Designing a minibinder against ornithine carbamoyltransferase

The binder covers a patch of ornithine carbamoyltransferase where a helix lies beside a strand and neighbouring loops, mixing hydrophobic side chains with charged ones. All structures and binding effects here are computed predictions, not measurements.

Target: MKRDLISIKDLKLEEIEHIFNLTSELKAKVKDFGRSLSGRSLGLIFLKPSLRTRVSFEVGMSHLGGHTVSLTPEETKFGTREAVKDFGSVLSRYLDALVVRTFSHSELEELAGSSDIPVINGLTDLLHPCQALSDLYTIREKKGSLGGINLAFIGDGNNVAHSLLYGCAKLGVNLTVATPGKHKPKEQIFAEALELAKASGAKIVLSDDPSAAAGGADIIYTDVWTSMGQEAQCKKRTRDFQGFQVNQKLVSLAKPDCLVMHCLPAHRGEEITDEVIDGPNSIVFDQAENRMHLQKAILLFLLGGD

Starting binder: MVYLYGAYDDLEDAVRAFFRLYDELEDYDGPLYIALFYDEDDGRYYVYYSLADKDEFDEAFGGREPELAFPR

Co-folded model of the target and the binder:
């Protein structure tokens, strides 16, 4: 029976813990994983280009002894009216899993429903599960635990914020999402996260005040104000996000041992200053490295490897 | 003063109302606290707000923690 990774909400807590433990084992090289996925092939369908996601999956799959096949947007026409179920069925005959980066979350879900192989959400406009899982792993690595950690997400209520809502709710991380009122996360995601938080005791807070959100935070997390596909909104978004820049003044309101995260690439001088992203509190490069380690763990989890 | 915005049978409707109230008060620049509570006795969700601040809520609700809050 095939298993997908579409959203963190679909993972049981024990499965997240297993993925995190695998990530640590892979990172520490506790054994030779070099043939764990030998003979396996991973398809990469990136309608939204990403150097970091592509390289991390390609190198990660190679580390596990597997192979990748990059499928261009032109070759796939995935965002068209072409029969998605036929596309998924054919690729299931050739490949062992797919990583998909696309705009429409519902089209990703349709592809997953018509595929007999695992489908990994590499990113949609709604969710970014690989990023948020990697980020939560990084927080646990750096802070020693997750339960009771205070995470302030300051910026756009985007796909990363949505996936952090699910992950924090499941893992007991207190999350404040600070956005301008026009750019809040989706209501349904918030409601689902609140329901999940009942079991973990996580506290979920919506804010429009970055200073209040940063106050006492263990982690300050930000992302670009204008995501891929929103370029026409750039000037408007810059105006809407006045006051939401993660700068040294904002970081100074947090705990002394606060860490700063950004999923990259950063628009330096917009959502985050050079001083902060290059500063002593920043863990953006450890965060980026852990994308590869956790994605390798996801591949082992989904494909049944050691 | 603490006002009741609405009462709802499920969490999704209550969160929708919370967000609607948030949007309606976006341009209000005074103290504001919006809170969503679950009542175990009747199984319903309640959205309240105060145009004063959280202290007024704490007096009215004995310091109960809401399911979702917007403090200002």
């Amino acid at each position: 029976m095939k298993r997908d990774l579409i959203s963190i909400k679909d993972l049981k807590l024990e499965e997240i813990e297993h993925i995190f433990n695998l990530t640590s084992e892979l990172k520490a090289k506790v054994k030779d994983f070099g043939r764990s996925l030998s003979g396996r092939s991973l398809g990469l369908i990136f309608l939204k280009p990403s150097l970091r996601t592509r390289v991390s999956f390609e190198v990660g799959m190679s580390h596990l002894g597997g192979h990748t096949v990059s499928l261009t947007p032109e070759e796939t026409k995935f965002g068209t009216r072409e029969a998605v179920k036929d596309f998924g069925s054919v690729l299931s005959r050739y490949l062992d899993a797919l990583v998909v980066r696309t705009f429409s979350h519902s089209e990703l879900e349709e592809l997953a429903g018509s595929s007999d192989i695992p489908v990994i959400n590499g990113l949609t406009d709604l969710l970014h599960p690989c990023q948020a899982l990697s980020d939560l792993y990084t927080i646990r690595e750096k802070k020693g635990s997750l339960g009771g950690i205070n995470l302030a997400f300051i910026g756009d209520g985007n796909n990363v914020a949505h996936s952090l809502l699910y992950g924090c709710a499941k893992l007991g991380v207190n999350l404040t999402v600070a956005t301008p009122g026009k750019h809040k996360p989706k209501e349904q995601i918030f409601a689902e996260a609140l329901e999940l938080a009942k079991a973990s005791g996580a506290k979920i807070v919506l804010s429009d005040d970055p200073s209040a959100a940063a106050g006492g935070a263990d982690i300050i997390y930000t992302d670009v104000w204008t995501s891929m596909g929103q370029e026409a909104q750039c000037k408007k978004r810059t105006r809407d996000f006045q006051g939401f820049q993660v700068n040294q003044k904002l970081v100074s309101l947090a705990k002394p041992d606060c860490l700063v995260m950004h999923c990259l690439p950063a628009h330096r001088g917009e959502e985050i200053t050079d001083e902060v992203i290059d500063g002593p509190n920043s863990i953006v490069f450890d965060q980026a490295e852990n994308r590869m380690h956790l994605q390798k763990a996801i591949l082992l989890f989904l494909l049944g490897g050691d | 003063m603490v006002y009741l915005y609405g009462a709802y049978d499920d969490l999704e409707d209550a969160v929708r109302a919370f967000f609607r109230l948030y949007d309606e008060l976006e341009d209000y620049d005074g103290p504001l606290y919006i809170a969503l509570f679950y009542d175990e006795d009747d199984g319903r969700y309640y959205v309240y707000y105060s145009l004063a601040d959280k202290d007024e809520f704490d007096e009215a609700f004995g310091g109960r923690e809401p399911e979702l809050a917007f403090p200002r």

Each candidate makes one or more swaps in the best design so far and is compared with it.

The first swap is F19I. On the binder's first helix, Phe19 rests against the target's Lys184, Glu187, Phe190 and Leu206. True or false: F19I would favor binding.

Result: False; it is predicted to disfavor binding, and no reliable pose emerges. Isoleucine probably cannot cover the same surface as the ring.

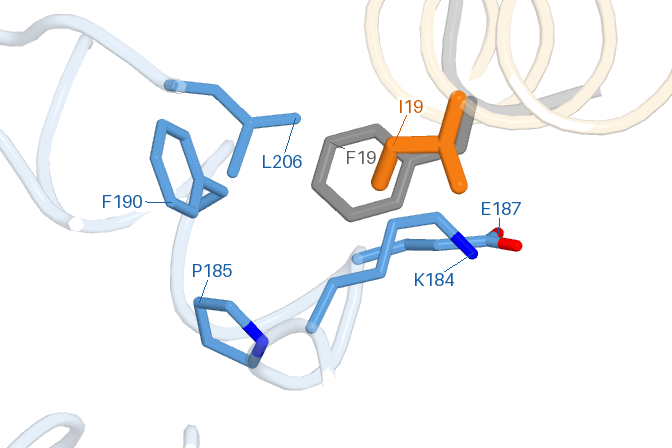
F19I overlaid on the earlier pose near target Lys184, Glu187, Phe190 and Leu206, with the old side chain gray, the new one orange and target residues blue. Dashes in these pictures mark polar contacts in a single prediction; a bond that most other predictions lack is treated as absent in the text.

The binder's Arg16 forms a salt bridge with target Glu187, while Phe70, on its fourth strand, touches target Ser207 and Asp208. Good or bad for binding: R16E/F70W?

Result: Bad, by prediction, with the binder's placement uncertain. Glu16 could repel Glu187, or tryptophan could be too bulky; the pair cannot tell us which.

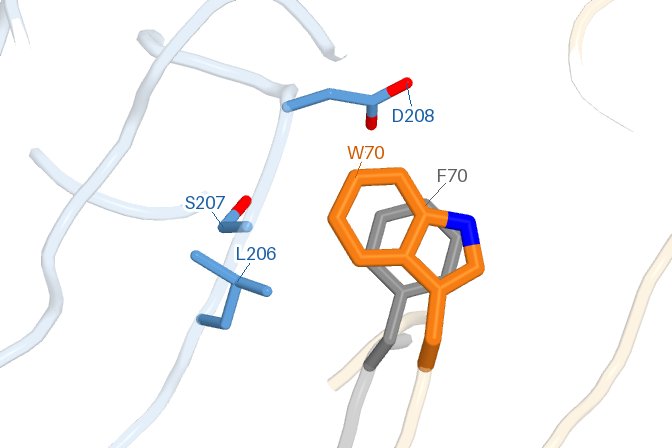
F70W beside target Leu206, Ser207 and Asp208.

F19V replaces the binder ring that lies against target Lys184, Glu187, Phe190 and Leu206. Does the binder then bind more or less avidly?

Result: Less avidly, the prediction suggests, and without a dependable pose. Like isoleucine, valine is branched near the backbone and probably lacks the reach.

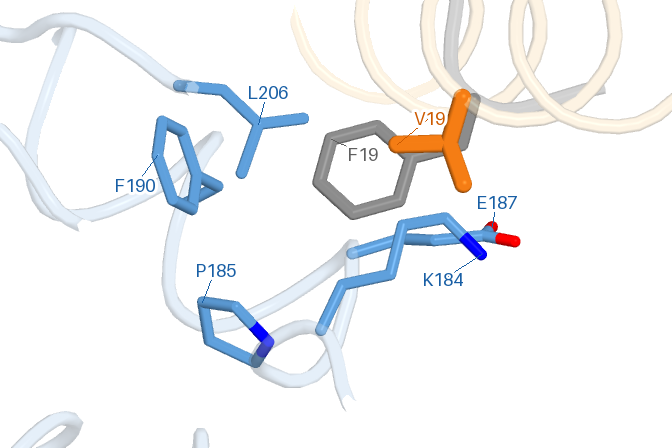
F19V overlaid on the earlier pose, near target Lys184, Glu187, Phe190 and Leu206.

Ala69, on the binder's fourth strand, only grazes target Val205 and Leu206. True or false: A69E would favor binding.

Result: True, with a large predicted gain, so Glu69 is carried forward. It packs against Val205, and its backbone hydrogen-bonds to that of Leu206. The binder's Glu65 gains a salt bridge to target Lys203, Phe70 reaches Leu206 and Pro71 meets Val205, although Phe19 loses Leu206. The gain seems to come from the two strands settling together.

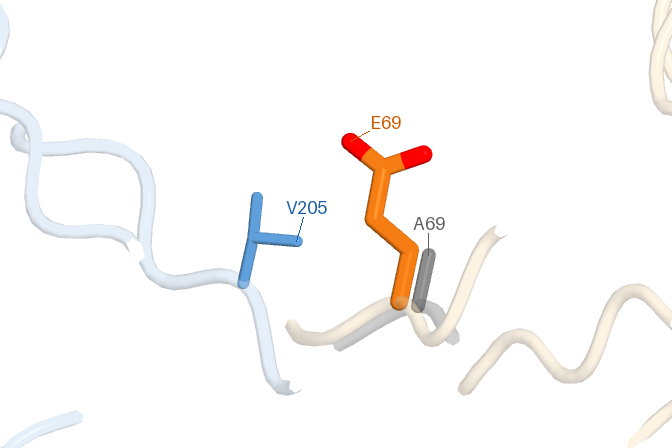
A69E beside target Val205.

The binder's Val15 contacts Glu187 and Ala191 on the target helix, and Glu69 lies along target Val205 and Leu206. Good or bad for binding: V15A/E69L?

Result: Predicted to be very bad, with no clear docking position. Alanine may leave a gap between the helices, or leucine may unsettle the strand pairing.

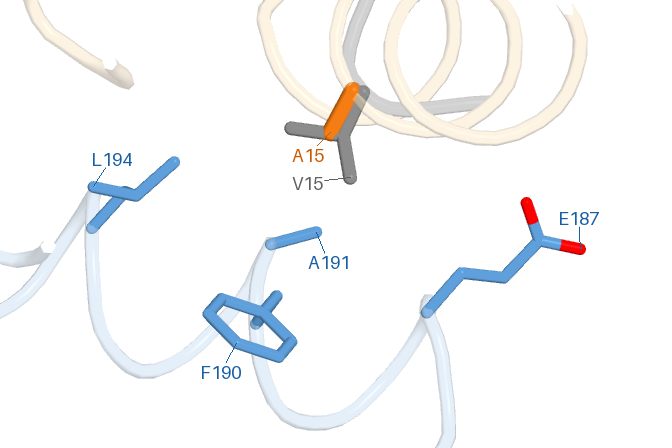
V15A overlaid on the earlier pose, near target Glu187, Phe190, Ala191 and Leu194.

The binder's Phe18 just brushes target Leu206, whereas Leu68 nestles against target Phe190, Leu194 and Ile204. After F18M/L68I, is binding more or less avid?

Result: Much less avid in the model, and the pose is unresolved. Both swaps stay hydrophobic, so shape may matter, either at the interface or within the binder's fold.

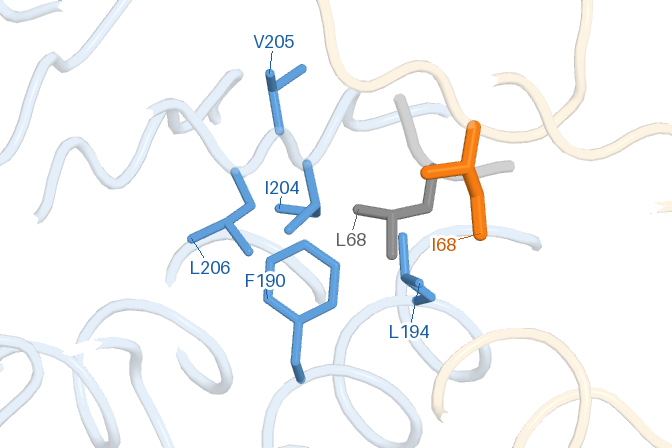
L68I among target Phe190, Leu194, Ile204, Val205 and Leu206.

L68Y/F70I alters that same binder leucine along with Phe70, which now spans target Leu206, Ser207 and Asp208. True or false: this would favor binding.

Result: False; it is expected to disfavor binding strongly, and no trustworthy pose appears. Tyrosine may bury a hydroxyl among hydrophobic groups, or the ring at 70 may be missed.

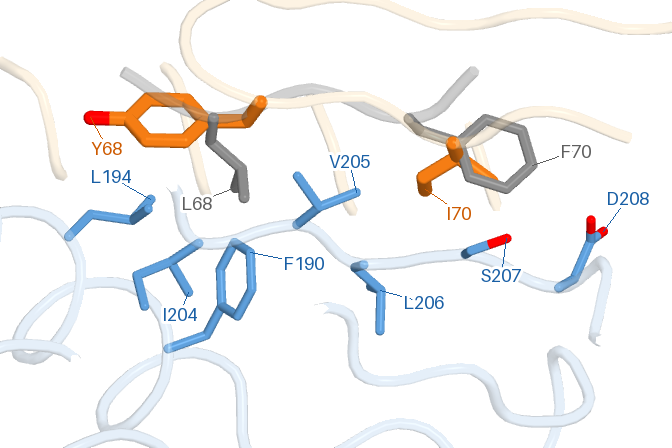
L68Y/F70I against target Phe190, Leu194 and Ile204 through Asp208.

On the binder's first helix, Leu11 touches target Leu194 and Glu195, and Tyr22 touches target Gly181, Lys184 and Leu206. Good or bad for binding: L11P/Y22F?

Result: Very bad, as computed. Pro11 keeps only Glu195, and Phe22 loses Leu206. Elsewhere, binder Glu12 meets Ala191, Arg16 bridges to Glu187 and Tyr45 hydrogen-bonds to Glu195, without making up the loss. Proline may distort the helix, though the missing hydroxyl could also count.

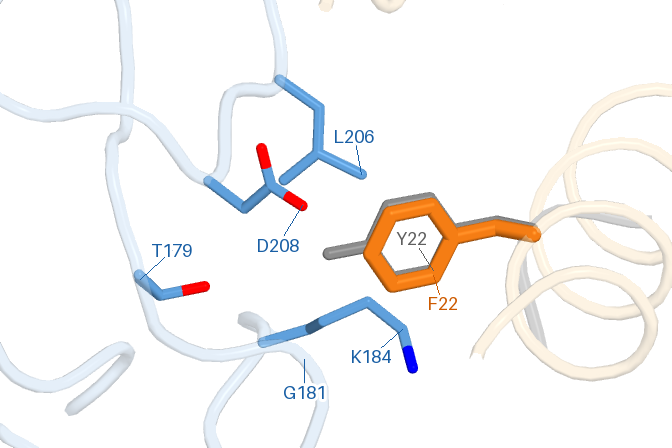
Y22F near target Gly181, Lys184 and Leu206.

Glu26, in a binder loop, lightly contacts target Lys182, while Phe70 covers target Leu206 through Asp208. After E26R/F70A, is binding more or less avid?

Result: Far less avid, the model suggests, with no settled pose. Alanine removes the ring's packing surface and arginine brings like charges together; either could be responsible.

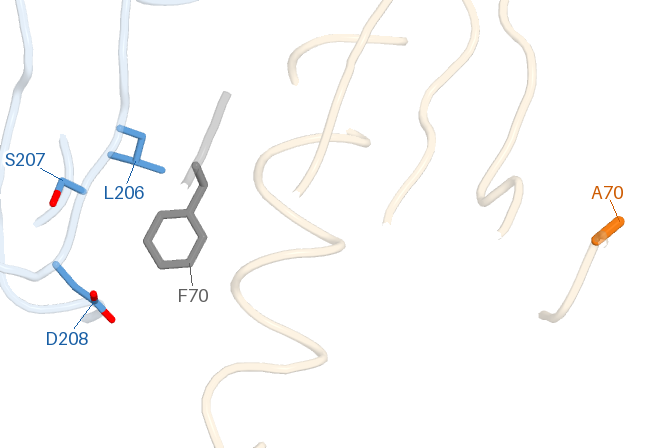
F70A overlaid on the earlier pose, beside target Leu206, Ser207 and Asp208.

The binder's Glu12 skims target Gln188 and Ala191, and Phe19 leans on target Lys184, Glu187 and Phe190. True or false: E12D/F19Y would favor binding.

Result: False; predicted binding falls sharply and the placement is uncertain. The site may have no room for tyrosine's hydroxyl, but aspartate is also a poorer helix former than glutamate.

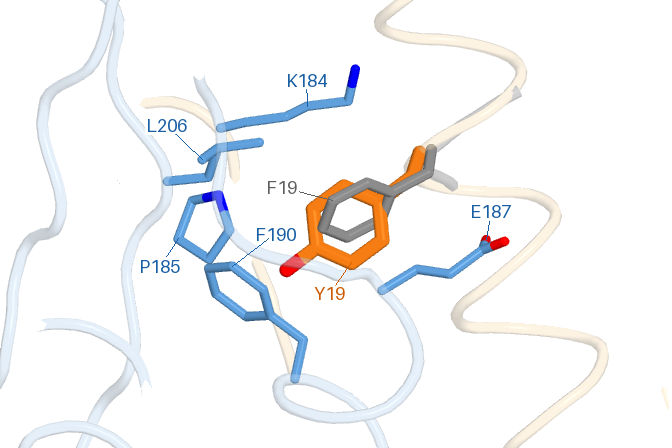
F19Y overlaid on the earlier pose, near target Lys184, Glu187, Phe190 and Leu206.

Binder Val15 sits against target Glu187 and Ala191, and Glu69 against target Val205 and Leu206. Good or bad for binding: V15I/E69D?

Result: Very bad in the prediction, which finds no convincing pose. Isoleucine may crowd the helix contact, or aspartate may suit a strand poorly. Since these positions again change together, their effects remain entangled.

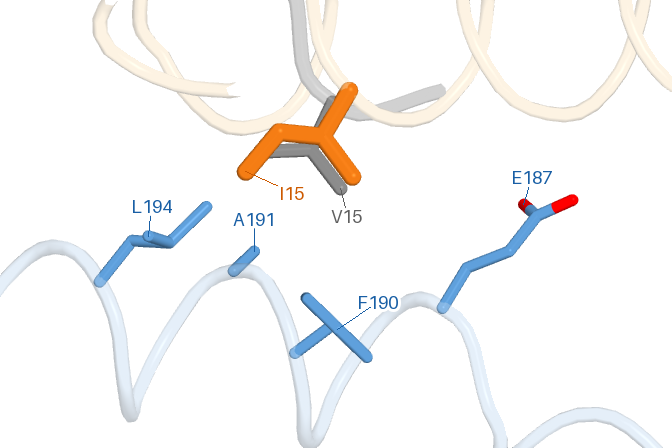
V15I facing target Glu187, Phe190, Ala191 and Leu194.

E12H/Y22D changes the binder glutamate just short of target Gln188 and Ala191, and the tyrosine on target Gly181, Lys184 and Leu206. Is binding more or less avid?

Result: Less avid, as modelled. His12 packs against Gln188 and Ala191 and hydrogen-bonds to Gln188, while Asp22 forms a salt bridge with Lys184. Binder Arg16 also bridges to Glu187, and Phe19 regains Leu206. These additions may not repay the loss of tyrosine's packing.

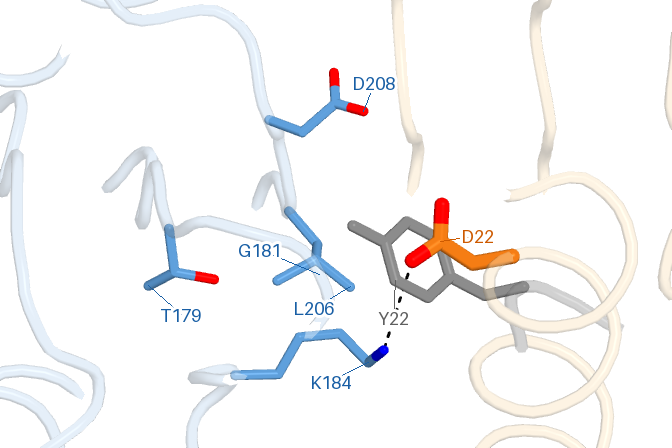
Y22D near target Gly181, Lys184 and Leu206.

Binder Phe19 and Leu68 both touch target Phe190, the former also meeting Lys184 and Glu187, the latter Leu194 and Ile204. True or false: F19E/L68N would favor binding.

Result: False; a large loss is predicted, with no credible pose. Polar groups probably make poor partners for this hydrophobic patch, and Glu19 may also repel Glu187.

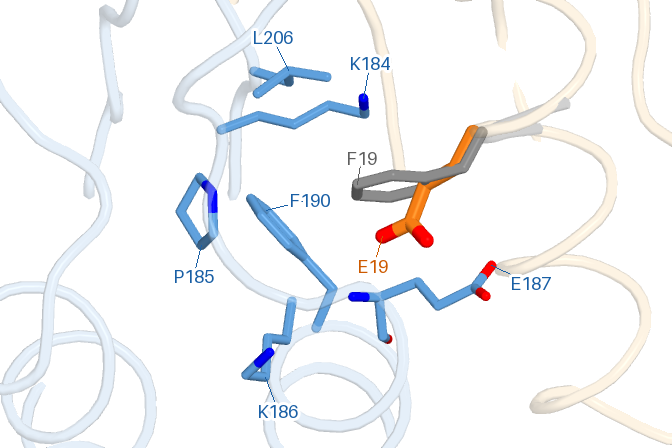
F19E overlaid on the earlier pose, near target Lys184, Glu187, Phe190 and Leu206.

On the binder's fourth strand, Glu67 grazes target Leu194, Lys198 and Ile204, and Pro71 rests on target Val205. Good or bad for binding: E67D/P71I?

Result: Very good, by prediction, and both swaps are kept. Asp67 only brushes Leu194 and Ile204. Ile71 packs against Val205 and Ala212, and makes a backbone-to-backbone hydrogen bond with Leu206 and a backbone hydrogen bond to Ser207. Binder Phe19 regains Leu206. Unlike proline, isoleucine has a backbone NH, which plausibly extends the strand pairing, although neither swap is tested alone.

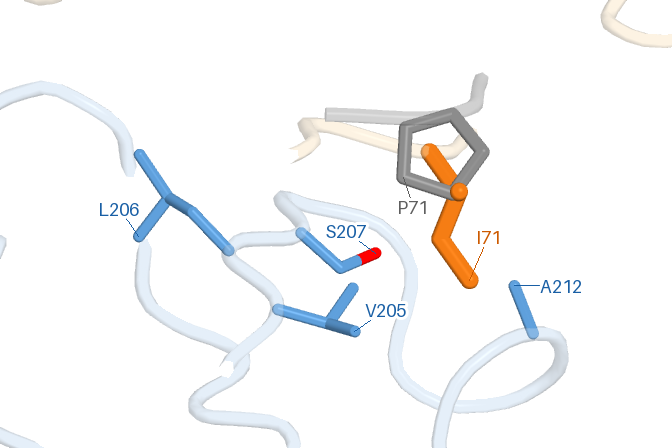
P71I beside target Val205, Leu206, Ser207 and Ala212.

Arg64, in a binder loop, has no lasting target contact, while Leu68 touches target Phe190, Leu194 and Ile204. After R64E/L68F, is binding more or less avid?

Result: More avid, the prediction suggests, so both swaps stay. Glu64 likewise makes no steady contact. Phe68 keeps leucine's partners and adds Val205 and Leu206. A ring without tyrosine's hydroxyl may fill this hydrophobic patch better, though the charge reversal could contribute.

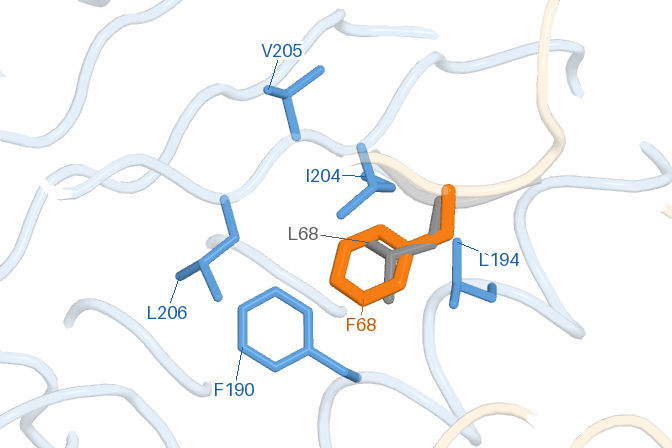
L68F among target Phe190, Leu194, Ile204, Val205 and Leu206.

The best design overall carries R64E/E67D/L68F/A69E/P71I. It is predicted to bind far better than the start, with a confidently modelled interface.

Final binder: MVYLYGAYDDLEDAVRAFFRLYDELEDYDGPLYIALFYDEDDGRYYVYYSLADKDEFDEAFGGEEPDFEFIR

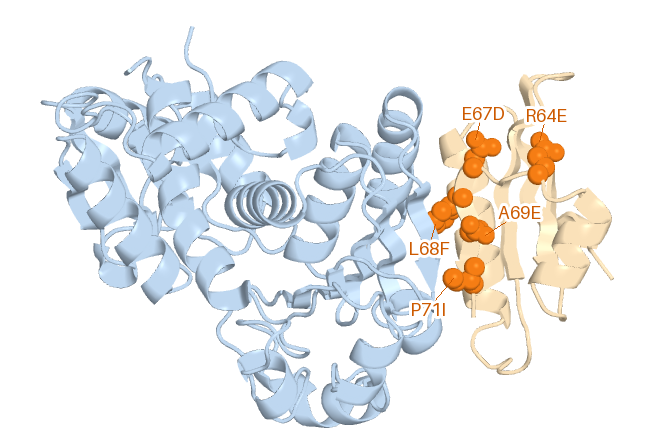
The final complex, with the target pale blue, the binder pale orange and side chains that differ from the start as orange spheres.

The predictions favor a binder strand that pairs with the target's strand around Leu206. Along it, they favor Phe68 on the patch formed by target Phe190, Leu194 and Ile204, Glu69 against Val205, Phe70 across Leu206 to Asp208, and Ile71 offering both a free backbone and hydrophobic bulk toward Ala212.

On the binder helix, they favor keeping Leu11 by target Leu194, a compact Val15 by Ala191, Phe19 by Phe190 and Tyr22 by Gly181 and Lys184. Polar partners line the rim: binder Asp23 with target Lys184, Tyr45 with Lys198, and Arg72 with Asp208.

The clearest thing to avoid is a branched aliphatic side chain at 19. On the weaker evidence of paired swaps, the predictions also disfavor polar groups at 19 and 68, replacing Phe70, proline at 11 or 71, and trading aromatic packing for a salt bridge.